Biochemist: How does the starting minibinder sit on its target, a BLUF domain-containing protein from Olivibacter?

Target: MKEETYQLIYTSQATSLLSVDQLRKIDQKATFYNPIHDITGILLYAEGLFSSKLQGRFLGVLEGSFEALEKLARIIQKDGRHFNLVVLYMGLREHRDYIRWRLGYRKKENKNDIISLDEFFDIDLLFAENDLEKEQYLSQFIYFENYGNSMSGA

Starting binder: DIFELLRAYFKMDKKEKQEFAKKVVKEIEKTNDISMYYILIAFVSDGKVSKKNEKYYKELEKVLEKRVEKTGDPNAFFALLLVRRALRLLKKR

Structural biologist: Every structure and binding outcome here is computed, not measured. The binder's first helix lays Phe3, Leu6 and Phe10 around target Phe66, while its Arg7 pairs with target Glu70. On its fifth helix, Phe78 and Leu82 meet target Leu88, and Arg85 and Arg88 form salt bridges to target Asp124.

Biochemist: True or false: Ser35Asp in the binder is predicted to favor binding.

Structural biologist: False; predicted binding is about the same. Neither side chain at this third-helix position holds a target contact. The start remains the running best.

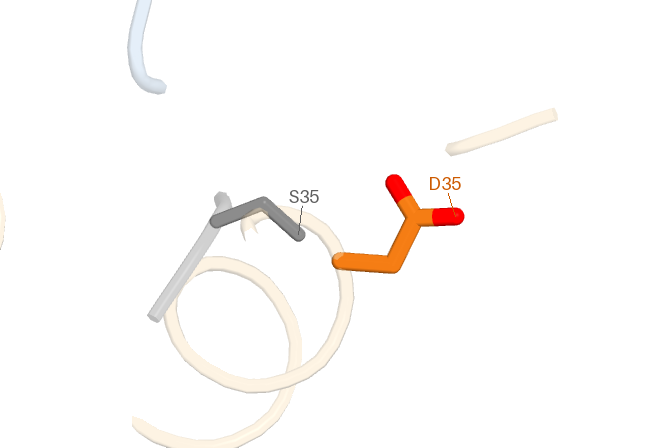
Ser35Asp, with the old side chain gray and the new orange; target residues, blue in these close-ups, are too distant to appear. Only one of the repeated predictions is pictured each time, with dashes for its possible hydrogen bonds; the discussion ignores those that don't recur across predictions.

Biochemist: If we make Leu90Tyr, do we lose affinity?

Structural biologist: Yes, predicted affinity falls. Neither residue, late in the fifth helix, steadily touches the target, so the contacts don't explain it.

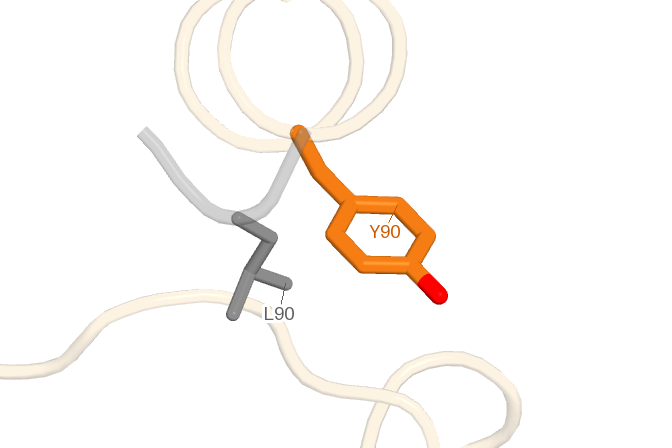
Leu90Tyr, with no target residue near enough to draw.

Biochemist: Tell me plainly whether Arg7Gln/Gly72Gln/Asp73Glu/Phe77Thr helps or harms.

Structural biologist: It harms predicted binding, and the variant cannot be placed reliably. Binder loop residues 72 and 73 only graze the target originally, so losing Arg7's charge beside target Glu70, or Phe77's ring against target Phe50 and Asp118, may matter more.

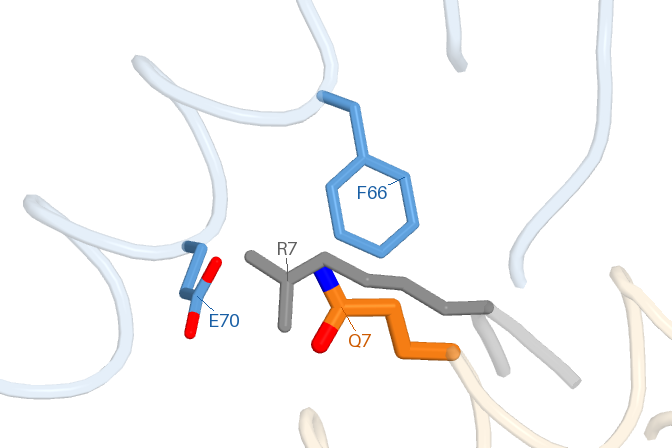
Arg7Gln laid onto the earlier pose, with target Phe66 and Glu70.

Biochemist: Hypothetically, would Asn75Phe/Phe78Val make binding worse or better?

Structural biologist: Worse, as modelled. Binder Phe75 adds a contact with target Asn84, but Val78 keeps only target Phe121, losing Thr11, Arg57, Leu59 and Leu88. Valine is probably too short to replace the ring, though neither mutation is tested alone.

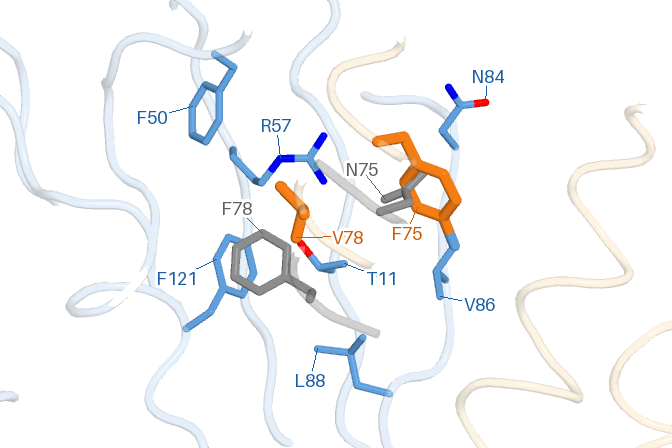
Asn75Phe/Phe78Val, with target residues including Asn84, Val86 and Phe121.

Biochemist: True or false: Arg88Asp would favor binding.

Structural biologist: False; it is predicted to disfavor binding. The salt bridge to target Asp124 disappears, as expected when a short, negative side chain replaces a long, positive one.

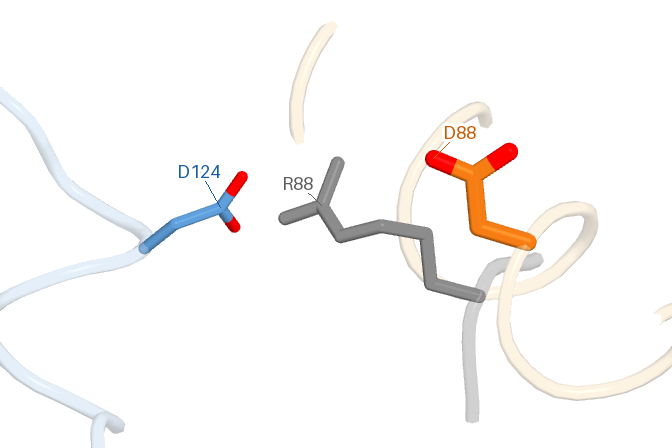
Arg88Asp, with target Asp124.

Biochemist: Do we lose affinity with Phe10Ala/Phe77Met/Phe78Tyr/Leu82Tyr?

Structural biologist: Yes, computed affinity falls. The pose shifts, and although both tyrosines reach target Leu88, binder positions 10 and 77 disengage. Alanine gives up the ring's packing against target Tyr6, Phe66, Met90 and Gly91, plausibly part of the cost.

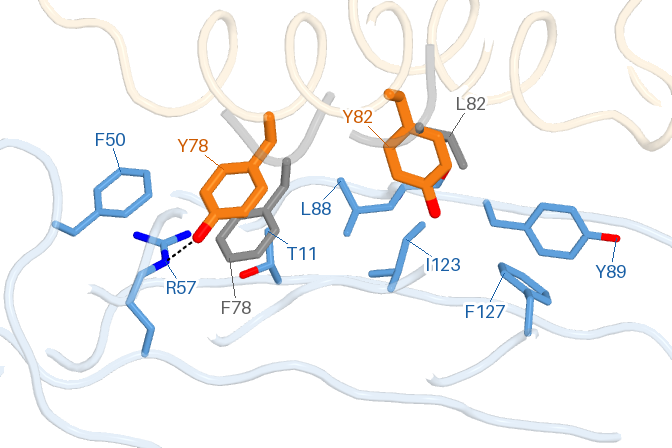
Phe78Tyr/Leu82Tyr, with target residues including Phe50, Leu88 and Ile123.

Biochemist: Plainly, does Phe3Leu/Arg7Glu/Phe78Leu/Leu82Phe help or harm?

Structural biologist: It harms predicted binding greatly. No dependable pose emerges, so I can only infer why: two well-packed rings are removed, and binder Glu7 would face the like charge of target Glu70.

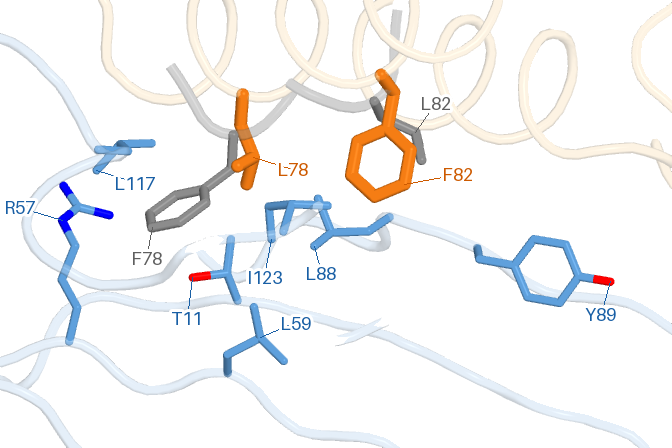
Phe78Leu/Leu82Phe, with target residues including Thr11, Leu88 and Ile123.

Biochemist: Would Phe3Val/Asp46Asn/Phe78Met/Arg85Glu make it worse or better?

Structural biologist: Far worse in the prediction, with no trustworthy placement. Binder Asp46 has no stable contact to lose, but the same two rings go, and Glu85 could repel target Asp124. The starting design is still the running best.

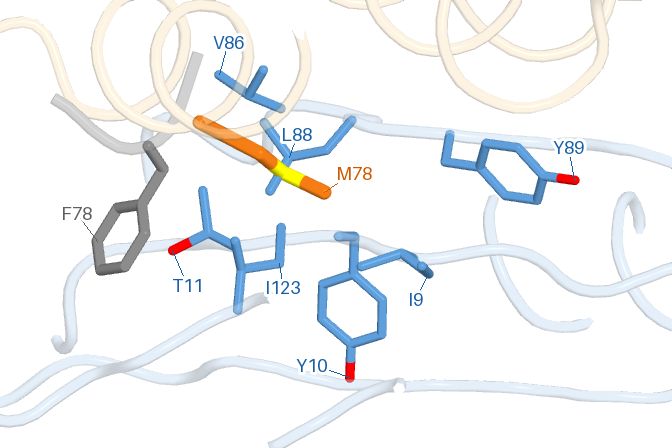
Phe78Met laid onto the earlier pose, with target residues including Thr11, Val86 and Leu88.

Biochemist: True or false: Phe3Met alone would favor binding.

Structural biologist: False; modelled binding weakens. Methionine keeps target Phe66, Glu70 and Ala73 but misses Leu8, and binder Leu6, Phe10 and Leu81 also lose packing. A rigid ring here may steady the wider interface.

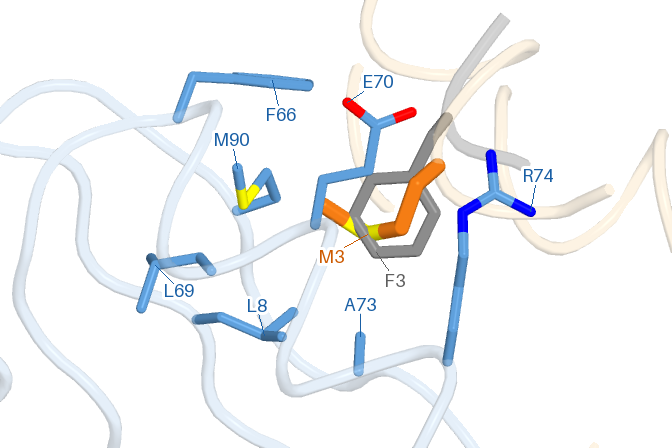
Phe3Met, with target residues including Leu8, Phe66, Glu70 and Ala73.

Biochemist: If we make Phe3Trp/Tyr38Trp/Phe77Tyr/Arg93Gln, do we lose affinity?

Structural biologist: No, we gain predicted affinity, and this becomes the running best. Binder Trp3 trades target Leu8 for Arg74. On the third helix, Trp38 reaches target Gln77, Leu85 and Val87, where tyrosine has no lasting contact. Binder Tyr77 disengages, and position 93 stays uninvolved. The broader tryptophan rings may supply the gain, but no mutation is isolated.

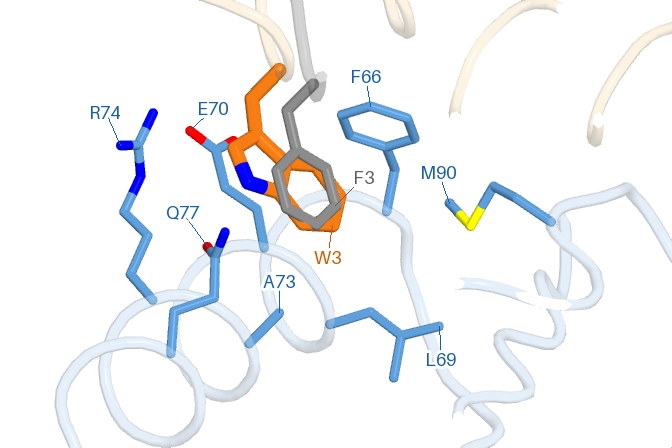
Phe3Trp, with target residues including Phe66, Glu70, Ala73 and Arg74.

Biochemist: Tell me whether adding Arg7Met/Phe78Ile helps or harms.

Structural biologist: It harms predicted binding. Binder Met7 still lies against target Phe66 but cannot form arginine's salt bridges, which in the running best reach target Glu67 and Glu70. Binder Ile78 merely brushes target Thr11, Arg57 and Leu88, again suggesting that a smaller side chain underfills this spot.

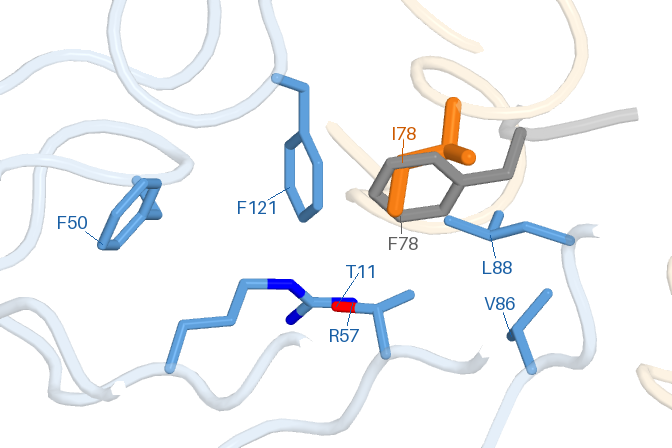
Phe78Ile, with target residues including Thr11, Arg57 and Leu88.

Biochemist: Hypothetically, would Leu6Ser/Arg7Lys/Tyr77Leu/Leu82Ile bind worse or better?

Structural biologist: Worse, as computed. The pose shifts, and binder Leu77 picks up target Phe50 and Asp118, but Ile82 loses target Phe127 and Arg85 loses its salt bridge. Binder Lys7 pairs with target Glu70 while sitting near the positive target Arg74, a possible repulsion.

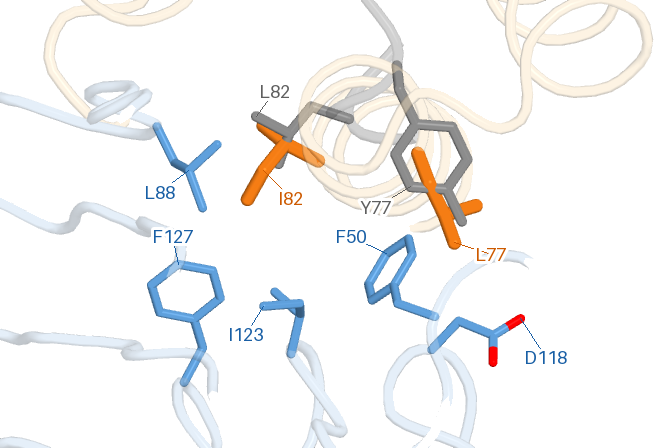
Tyr77Leu/Leu82Ile, with target Phe50, Leu88, Asp118, Ile123 and Phe127.

Biochemist: True or false: relative to the running best, Trp38Lys/Ile41Ala would favor binding.

Structural biologist: False; it is expected to disfavor binding. Binder Lys38 hydrogen-bonds to the backbone of target Leu85 but gives up tryptophan's packing. Where Ile41 covers target Val87, Leu88 and Tyr89, alanine reaches only Leu88. That strand seems to prefer broad nonpolar cover.

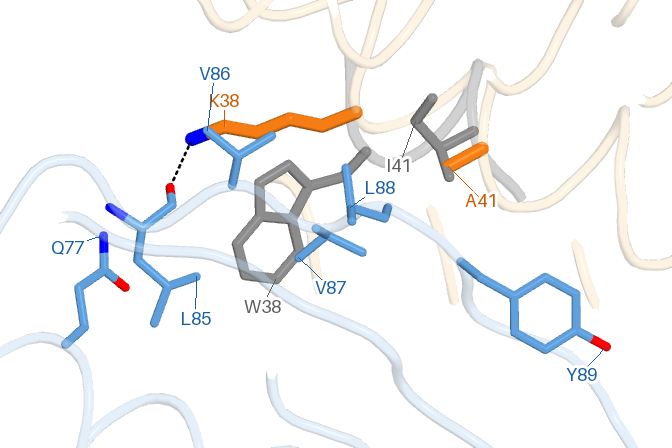
Trp38Lys/Ile41Ala, with target Gln77 and Leu85 through Tyr89.

Biochemist: If we make Ile2Ala/Leu6Phe, do we lose affinity?

Structural biologist: No, predicted affinity rises, and both mutations join the running best. Binder Phe6 spans target Phe66 and Met90, whereas leucine in the preceding design reaches only Phe66. Position 2 has no stable contact either way, so the larger ring is the likelier contributor.

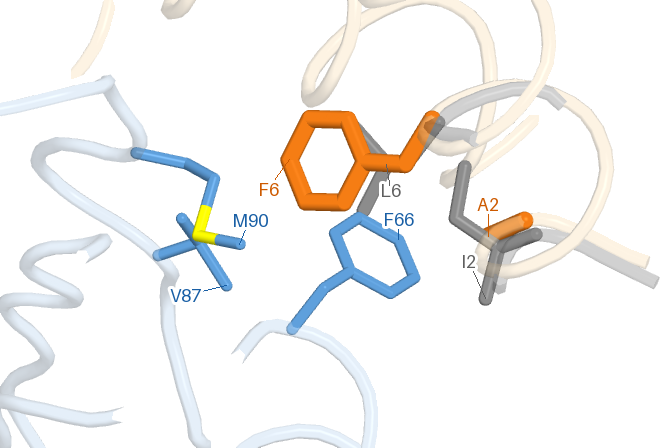
Ile2Ala/Leu6Phe, with target Phe66, Val87 and Met90.

Biochemist: Plainly, does Val44Leu help or harm?

Structural biologist: It helps predicted binding and is carried forward. Neither side chain steadily touches the target, but binder Ile41 gains target Val87 and Tyr89, and binder Ser45 gains a hydrogen bond to the backbone of target Met90. Leucine may act indirectly, adjusting how the third helix sits.

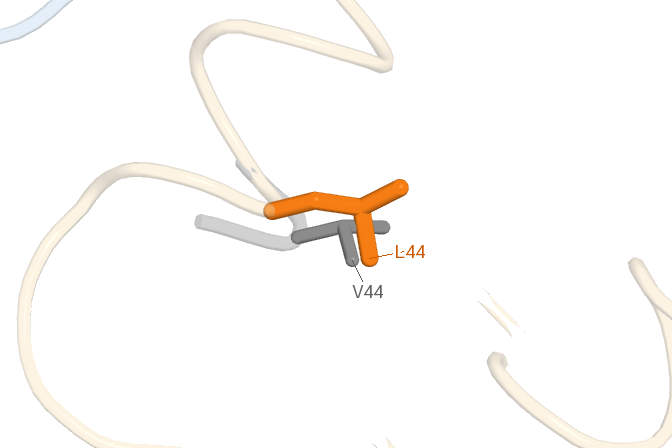
Val44Leu, with no target residue near enough to draw.

Biochemist: Which design is best overall?

Structural biologist: The one carrying Ile2Ala/Phe3Trp/Leu6Phe/Tyr38Trp/Val44Leu/Phe77Tyr/Arg93Gln. It is predicted to bind far better than the start, with a confidently modelled interface.

Final binder: DAWELFRAYFKMDKKEKQEFAKKVVKEIEKTNDISMYWILIAFLSDGKVSKKNEKYYKELEKVLEKRVEKTGDPNAYFALLLVRRALRLLKKQ

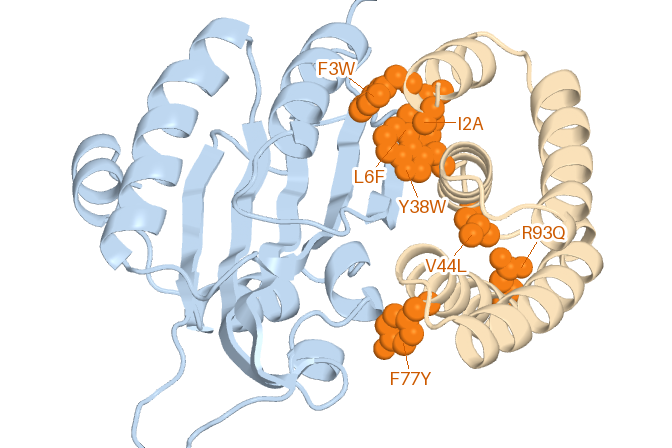
The final complex, with the target pale blue, the binder pale orange and side chains differing from the start as orange spheres.

Biochemist: So what does this target want from a binder?

Structural biologist: The predictions favor aromatic rings at binder positions 3, 6 and 10, around target Phe66 and Met90. Along target Val87 to Met90, they favor bulky nonpolar residues at binder 38 and 41, with leucine at 44 and a hydrogen bond from Ser45. The fifth helix fares best with Phe78 and Leu82 against target Leu88, although those two only ever change alongside other mutations. Arginines at binder 7, 85 and 88 complement target Glu70 and Asp124. The predictions argue against shrinking the nonpolar anchors, or neutralizing or reversing those positive charges.